# Interface review: an antibody Fv against 6-carboxy-5,6,7,8-tetrahydropterin synthase

The target is bacterial 6-carboxy-5,6,7,8-tetrahydropterin synthase.

Target sequence (residues unprefixed): MIQVTKRVEFCAAHRYANPRWSEEENRRVFGKCGNVHGHNYILEVTVEGEPSPDTGMVMDLKALKDLIIEAVVDRFDHKDLNQDVPYFKEKNPTPENLAVVIWELLEARLEGRQGHRLHRIRLHENGSFFVDYYGEHAGHAERI

Starting Fv (heavy chain H:, light chain L:, each numbered sequentially): VH: QITLKESGPTLVKPTQTLTLTCTFSGFSSSRHPRRPSWIRQPPGKALEWLASILVIDIKSYNPSLKSRLTVTKDTSKNQVVLTMTNMDPVDTATYYCARTRSPNRLYWGQGTLVTVSS VL: DIQMTQSPSSLSTSVGDRVTITCRASQDIKSILAWYQQKPGKAPKLLIYDADRLESGVASRFSGSGSGTDFTFTISSLQPEDVATYFCQQNDLGEATFGQGTKLEIK

This is the structural model for those sequences.
């Protein structure tokens, strides 16, 4: 099995709050993240498969890029994630939650078509912080 | 070999609240159906999507019906519940639950006819 | 809001004929489109997914094609058991929409 990774960038703003908590408790837990702030995100999408005998590719990287832009970047880029992205009206747009939503947006477009599958999402919030998501954990998110 | 079964009342009076339950069976507790959904079909008319439960318990609703719909999941009972308020005779339809098999392929329960009349 | 426009609304043709049904999406949906067969009193049955992929156990006379906004469903040689209503369906991020349906009858 060969893994191929496409890296793209987008910027977005967000903030964190829990509507069940007091203003003071929100400030204590979220600190500066309670204010609207932004990141230049770096998204890495890894697809796994066997190279096609006809092309030698697991997947056309230009096609993968275009799919990521259409399914993810065009929806998040230059957006206030809390206000402009329906998925986050009631869930904090943390990099953990972003990675899970991004996985769902991409999996619907990738899985089952050509013998390749989504393997990993890596989302960098900055140069030193990222989250990895490998799927298979969607059941854990359902317990809330 | 996941199965889906809709249950609930078959007759509802105008203005009442409809509650329908979809029960899933035939899968392990760690492998829930993706995007459990509710769809309806008025007699002789097109299919209409109502609601889905997405990843991280995000709820998605048909915008034209959003104010009347609530969908919830009870994983301990393997159930998805649809509530629809203020029922009207035009809401008479067969109501289906469905699951998404990747990629975005719907597999349907047998449906339950709900009639709304005085 | 993605709308699916299906045509024709009804079709009457002979056993053995080639049947063609089209769906047009109001915006680019790539290849994320399914075709269903529905007989009276029954739930829809999936025939084609991802625009051109045949569901397991479905007869090879059924096929689909297209991408972007224009999609075609074909029955290569109509059989008596194919009398049904046929629907296209797209899903955009959890929001599904269906075509109006095509009633297929035999002359």
């Amino acid at each position: 099995m060969i893994q191929v990774t496409k890296r793209v960038e987008f910027c977005a703003a967000h903030r964190y709050a829990n509507p069940r908590w007091s203003e003071e408790e929100n400030r204590r837990v979220f600190g500066k993240c309670g204010n609207v702030h932004g990141h230049n995100y770096i998204l890495e999408v890894t697809v796994e498969g066997e190279p096609s005998p006809d092309t030698g590719m697991v997947m056309d990287l230009k096609a993968l890029k275009d799919l990521i832009i259409e399914a993810v970047v065009d929806r998040f880029d230059h957006k206030d994630l809390n206000q402009d992205v329906p998925y986050f009206k009631e869930k904090n747009p943390t990099p953990e939650n972003l990675a899970v939503v991004i996985w769902e947006l991409l999996e619907a477009r990738l899985e089952g078509r050509q013998g390749h599958r989504l393997h990993r999402i890596r989302l960098h919030e900055n140069g030193s912080f990222f989250v990895d998501y490998y799927g298979e954990h969607a059941g854990h998110a359902e317990r809330i | 070999q996941i199965t889906l079964k809709e249950s609930g009342p078959t007759l509802v009076k105008p203005t009442q609240t409809l509650t329908l339950t979809c029960t899933f069976s035939g899968f392990s507790s760690s492998r829930h159906p993706r995007r459990p959904s509710w769809i309806r079909q008025p007699p002789g008319k097109a299919l209409e999507w109502l609601a889905s439960i997405l990843v991280i318990d995000i709820k998605s609703y048909n915008p034209s019906l959003k104010s009347r719909l609530t969908v919830t999941k009870d994983t301990s009972k393997n159930q998805v519940v649809l509530t629809m308020t203020n029922m009207d005779p035009v809401d008479t339809a067969t109501y289906y639950c469905a699951r998404t098999r990747s990629p975005n392929r719907l597999y349907w329960g047998q449906g339950t006819l709900v009639t709304v009349s005085s | 809001d993605i709308q699916m426009t299906q045509s024709p609304s009804s079709l009457s043709t002979s056993v053995g004929d080639r049947v063609t049904i089209t769906c047009r999406a109001s915006q680019d949906i790539k290849s994320i489109l399914a075709w269903y067969q529905q007989k009276p009193g029954k739930a829809p049955k999936l025939l084609i997914y991802d625009a051109d992929r045949l569901e397991s156990g479905v007869a090879s006379r059924f096929s689909g094609s297209g991408s972007g906004t224009d999609f075609t469903f074909t029955i290569s040689s109509l059989q008596p058991e194919d009398v049904a209503t046929y629907f296209c369906q797209q899903n955009d991020l959890g929001e599904a929409t269906f075509g109006q349906g095509t009633k297929l009858e035999i002359k």

All structures here are computer models, and all binding effects are predicted from them rather than measured.

## CDR-H3 and CDR-L3

The first mutant swaps H:proline 103 to valine and L:glycine 94 to leucine. In silico, its affinity improves over the starting design. H:Pro103 rests against Ala108, whereas valine hydrogen-bonds to it backbone to backbone, plausibly using the amide hydrogen that proline lacks. L:Leu94 reaches Pro86 and Tyr87, where glycine has no lasting contact. The pose shifts, parting L:Asp92 from Arg75 and L:Leu93 from Tyr87. Neither swap can be credited alone, and both enter the working design.

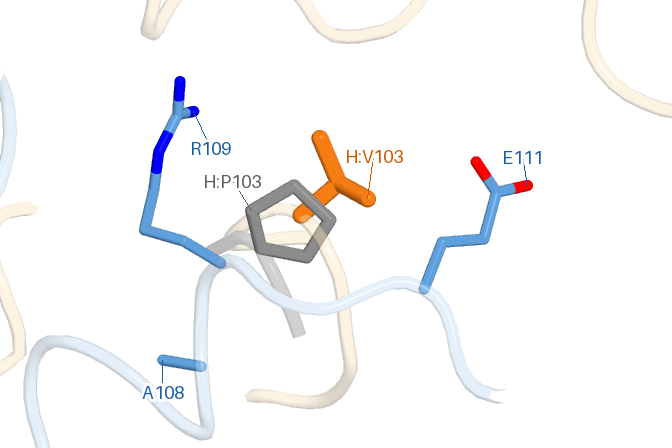
H:proline 103 to valine near Ala108, Arg109 and Glu111, with the old binder overlaid on the new pose, the old side chain gray, the new orange and target residues blue. In every panel, a dashed line is a polar contact in that particular model; the description keeps to bonds found in a majority of the models.

## CDR-H1 and CDR-H2

With H:arginine 34 to lysine and H:leucine 54 to aspartate, the binder is predicted to hold the target far less firmly than the working design does. Lysine keeps the salt bridges to Glu104 and Glu107, but aspartate only grazes Tyr87, where leucine packs against both Tyr87 and Glu104. A carboxylate probably suits these aromatic and acidic neighbors poorly, and new CDR-H3 salt bridges in the shifted pose do not compensate.

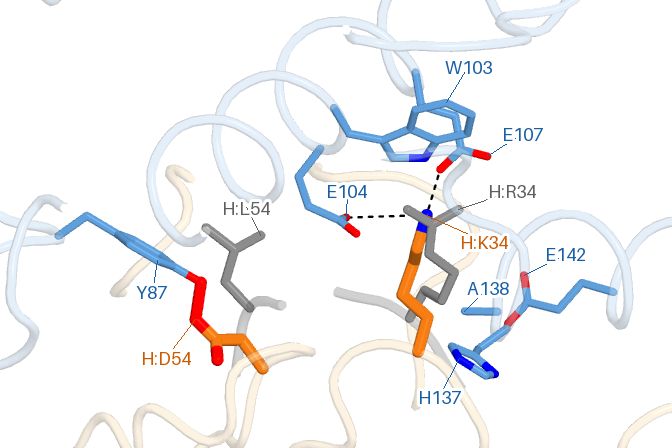
H:arginine 34 to lysine and H:leucine 54 to aspartate, with Tyr87, Glu104 and Glu107.

The mutant combining H:isoleucine 56 to methionine and H:isoleucine 58 to tryptophan is computed to be affinity-lowering. Methionine keeps Val100, loses Asn97 and trades a backbone hydrogen bond with Lys91 for one with Glu136. Tryptophan retains Tyr87 and Lys91 while adding Asn97 and Val101. The binder moves, suggesting that the larger side chains do not fit the existing arrangement.

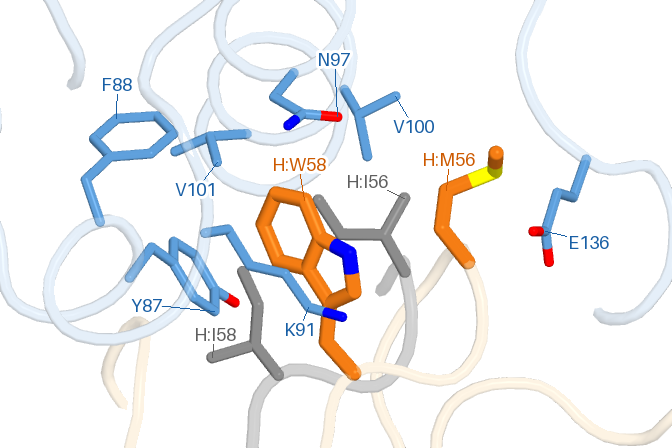
H:isoleucine 56 to methionine and H:isoleucine 58 to tryptophan, with Tyr87, Lys91, Asn97 and Val100.

## The surface around Tyr87 and Val100

Swapping L:leucine 94 to phenylalanine leaves modelled affinity on par with the working design. Either side chain lies against Pro86 and Tyr87, so the ring seems to add little, despite a new contact between H:Arg31 and Ala141. Leucine stays.

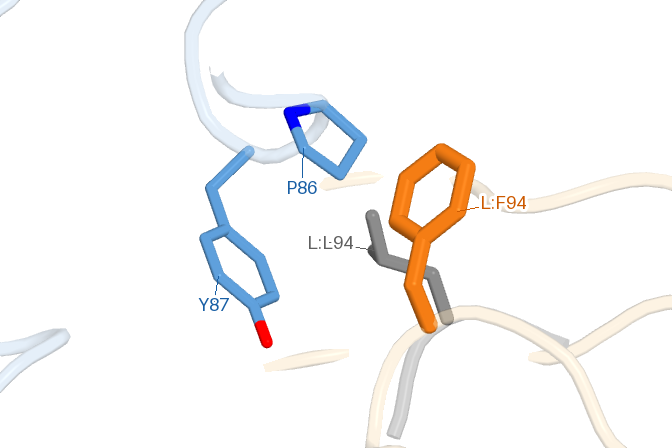
L:leucine 94 to phenylalanine beside Pro86 and Tyr87.

With H:arginine 34 to serine and H:valine 55 to tyrosine, the binder is expected to grip less firmly. Serine gives up the salt bridges to Glu104 and Glu107. Tyrosine keeps Val100 but leaves Val101 and Glu104 for Tyr133, and the altered pose takes H:Leu54 off Tyr87. Lost charge, added bulk or both could be responsible.

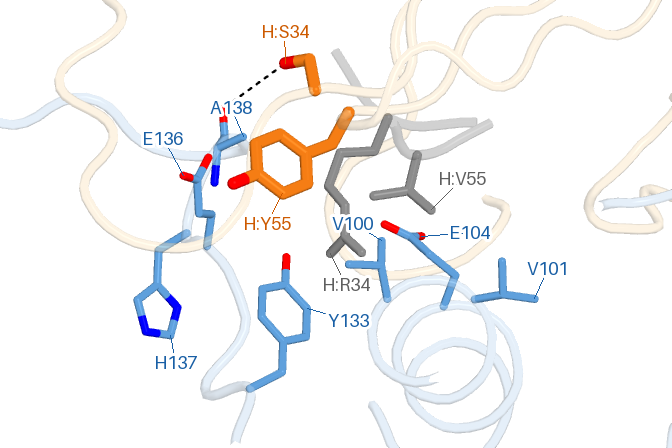
H:arginine 34 to serine and H:valine 55 to tyrosine, with Val100, Val101, Glu104 and Tyr133.

Pairing H:arginine 101 to lysine with L:leucine 94 to aspartate is predicted to lower affinity. H:101 hardly meets the target with either residue. Aspartate merely brushes Pro86 and Tyr87, whose rings probably prefer leucine's nonpolar surface. As the binder resettles, L:Asp92 regains Arg75, but H:Arg35 loses its salt bridge to Glu104 and H:Leu54 leaves Tyr87.

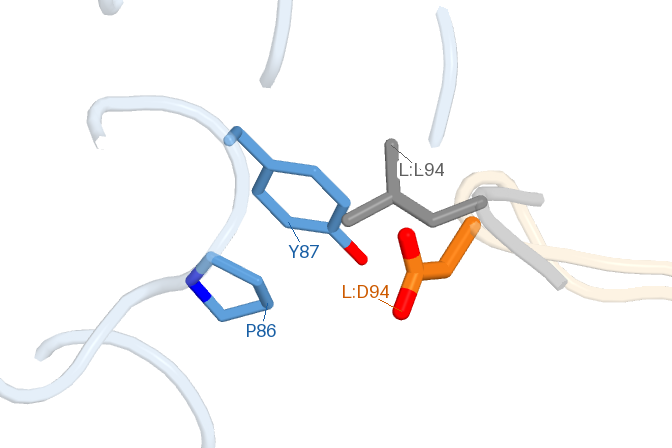
L:leucine 94 to aspartate beside Pro86 and Tyr87.

After H:isoleucine 56 to leucine, computed affinity improves over the working design. Both residues pack against Asn97 and Val100 and make a backbone hydrogen bond to Lys91, so the contacts do not explain the gain. Leucine's branching may simply fit more comfortably. The swap is carried forward.

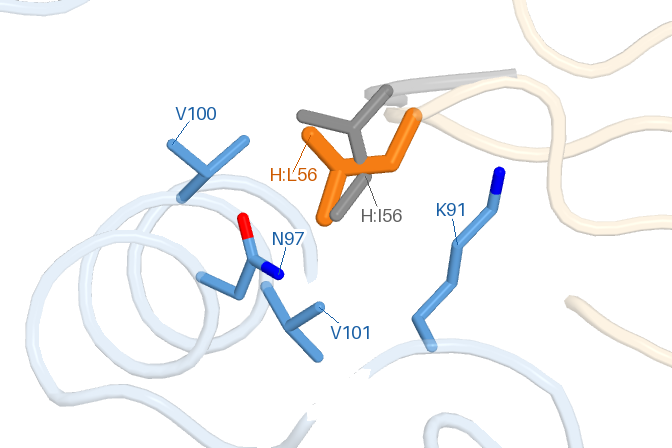
H:isoleucine 56 to leucine among Lys91, Asn97, Val100 and Val101.

## The acidic helix faces and their neighbors

With H:arginine 35 to glycine and H:asparagine 104 to aspartate, the modelled binder holds the target less firmly. Glycine forfeits arginine's salt bridges to Glu104 and Glu107 and its packing against Glu104 and Ala108. H:Asp104 lacks asparagine's backbone hydrogen bond with Ala108, and H:Val103 loses its own. Both swaps make the binder more negative, which probably works against it beside this acidic helix.

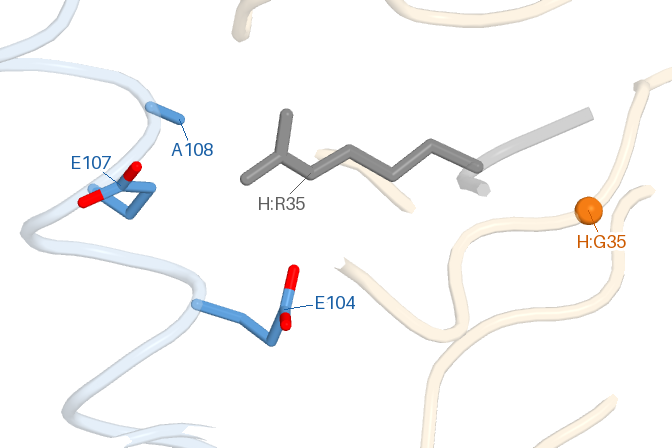
H:arginine 35 to glycine, with Glu104, Glu107 and Ala108.

The CDR-L1 mutant L:lysine 30 to tyrosine is predicted to be affinity-preserving. A salt bridge to Asp74 becomes a hydrogen bond, with packing against Glu70 and Asp74, while L:Asp50 loses its salt bridge to Arg109. These changes appear to balance, and the working design keeps lysine.

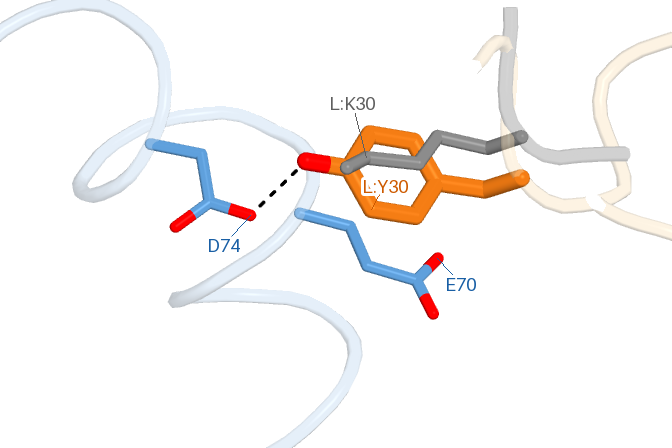
L:lysine 30 to tyrosine beside Glu70 and Asp74.

For H:arginine 35 to lysine with L:isoleucine 32 to leucine, affinity declines in silico relative to the working design. Lysine still pairs with Glu104 but lets go of Glu107 and Ala108, perhaps because it lacks arginine's reach and broad charged tip. Either residue at L:32 packs against Arg109. The pose changes, breaking the H:Val103 bond to Ala108 and the L:Lys30 bridge to Asp74.

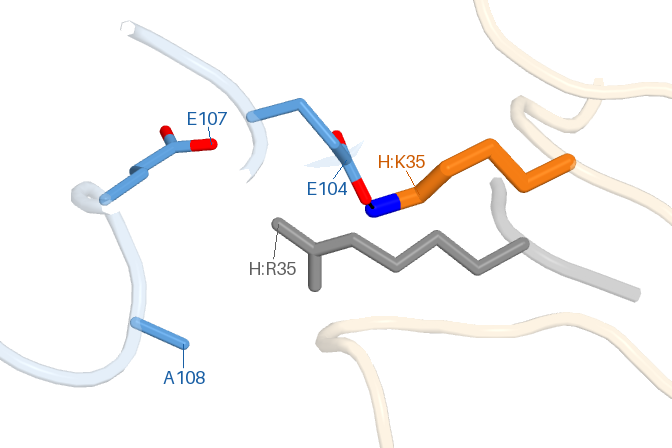
H:arginine 35 to lysine, with Glu104, Glu107 and Ala108.

With H:valine 55 to tryptophan and H:isoleucine 58 to methionine, the predicted hold is much weaker. Tryptophan keeps valine's partners, Val100, Val101 and Glu104, and adds Tyr87. Methionine keeps Lys91 but loses Tyr87, which H:Leu54 also leaves. The large ring may crowd out its neighbors, and the displaced binder again loses the H:Val103 bond and the L:Lys30 bridge.

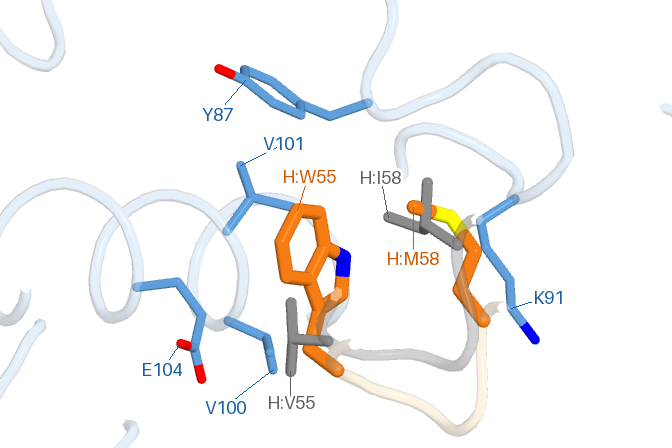
H:valine 55 to tryptophan and H:isoleucine 58 to methionine, with Tyr87, Lys91, Val100 and Glu104.

## Along the helix from Asn97 to Glu111

Combining H:asparagine 104 to serine with L:isoleucine 32 to leucine is computed to preserve affinity. Serine drops the backbone bond to Ala108, while leucine maintains contact with Arg109. New packing of H:Val103 against Ala108 and Arg109 may offset that loss and the lapsed salt bridges of L:Lys30 and L:Asp50. L:Leu32 is thus tolerated in this pairing, though neither swap is adopted.

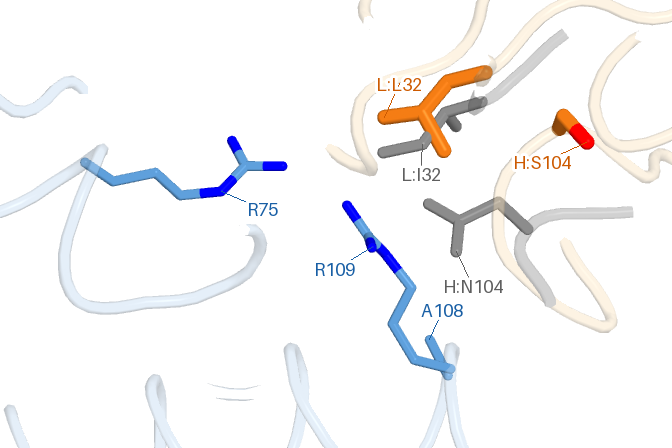
H:asparagine 104 to serine and L:isoleucine 32 to leucine, with Arg75, Ala108 and Arg109.

Swapping H:arginine 101 to glutamate and H:valine 103 to leucine raises modelled affinity above the working design. Arginine only skims Ala108, and glutamate finds no stable partner. Leucine keeps the backbone bond to Ala108 and packs against Arg109 instead of Glu111, while H:Asn104 gains a hydrogen bond to Arg109. Closer engagement of Arg109 is a plausible cause, but the charge reversal could also matter. Both swaps join the working design.

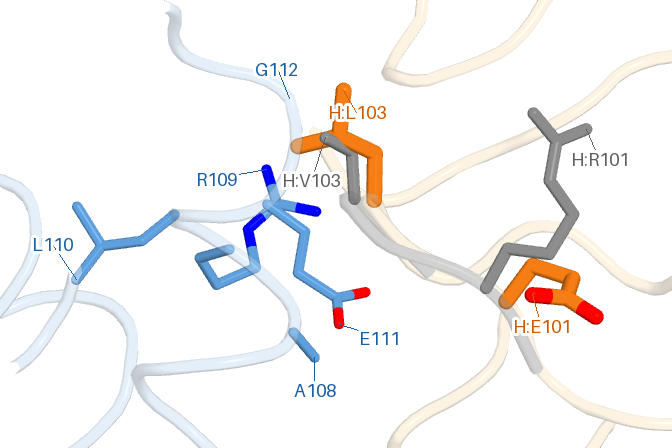
H:arginine 101 to glutamate and H:valine 103 to leucine, with Ala108, Arg109 and Glu111.

With L:aspartate 50 to arginine in CDR-L2, the binder is predicted to hold far less firmly. Aspartate forms a salt bridge with Arg109, whereas arginine bonds to that residue's backbone and pairs with Glu111. The pose shifts, costing the H:Asn104 bond to Arg109, the H:Leu54 contact with Glu104 and the L:Lys30 bridge to Asp74. Earlier mutants lose the L:Asp50 bridge at little net cost, so a bulky positive group beside Arg109 is the likelier problem.

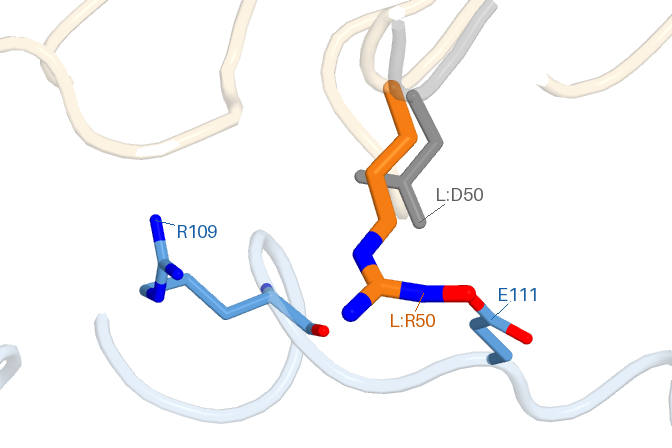
L:aspartate 50 to arginine near Arg109 and Glu111, with the old binder overlaid on the new pose.

The mutant carrying H:arginine 35 to glycine and H:leucine 56 to isoleucine is computed to be strongly affinity-lowering. Glycine removes the Glu104 salt bridge, and isoleucine keeps Lys91 and Asn97 but loses Val100. As the binder moves, H:Leu54 leaves Glu104, H:Val55 leaves Val101 and H:Ile58 leaves Lys91. Removing a charged anchor while undoing a favorable swap probably loosens all of CDR-H2. Neither change is kept.

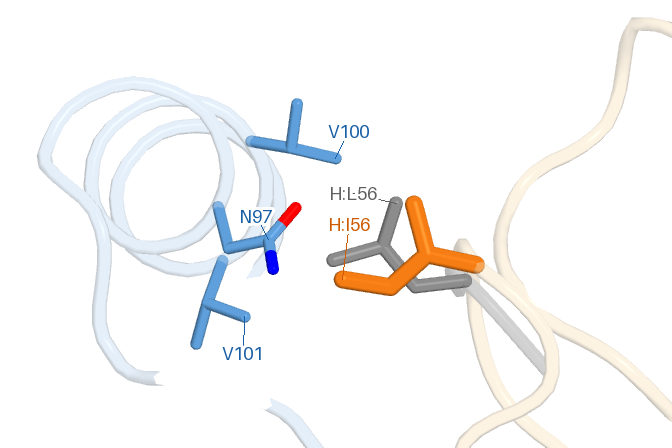
H:leucine 56 to isoleucine beside Asn97, Val100 and Val101.

## The interface as a whole

The best design carries H:isoleucine 56 to leucine, H:arginine 101 to glutamate, H:proline 103 to leucine and L:glycine 94 to leucine. Its predicted binding is far better than the starting design's, and its interface is modelled with confidence.

Final sequence: VH: QITLKESGPTLVKPTQTLTLTCTFSGFSSSRHPRRPSWIRQPPGKALEWLASILVLDIKSYNPSLKSRLTVTKDTSKNQVVLTMTNMDPVDTATYYCARTESLNRLYWGQGTLVTVSS VL: DIQMTQSPSSLSTSVGDRVTITCRASQDIKSILAWYQQKPGKAPKLLIYDADRLESGVASRFSGSGSGTDFTFTISSLQPEDVATYFCQQNDLLEATFGQGTKLEIK

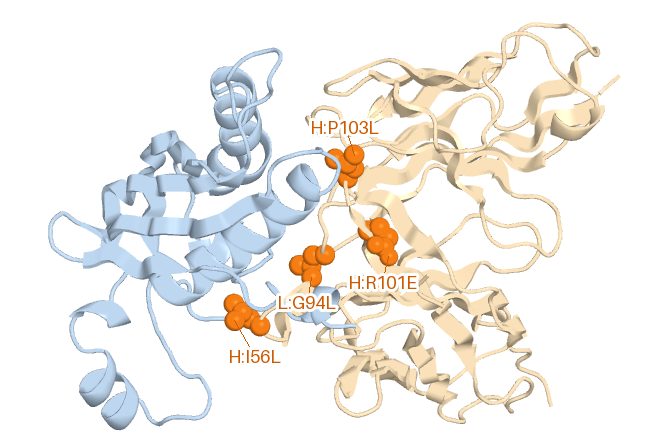
The whole final complex, with the target pale blue, the binder pale orange and side chains that differ from the start as orange spheres.

The predictions favor medium-sized aliphatic side chains over Tyr87, Lys91, Asn97, Val100 and Val101, supplied by H:Leu54, H:Val55, H:Leu56 and H:Ile58. Leucine at H:56 is the only gain traced to a single swap. Pro86 and Tyr87 suit a hydrophobic L:94, either leucine or phenylalanine. At H:103, the favored designs offer Ala108 a backbone hydrogen bond, and the best adds leucine against Arg109.

Around this core, the models prefer complementary charge: arginines at H:34 and H:35 facing Glu104 and Glu107, and aspartate at L:50 facing Arg109. L:30 accepts lysine or tyrosine.

The clearest thing to avoid is arginine at L:50. On the less certain evidence of paired swaps, the predictions also disfavor aspartate at H:54 or L:94, large aromatics at H:55 or H:58, and shorter replacements for the arginines at H:34 and H:35. Extra contacts tend not to help when they come with dislodging the core.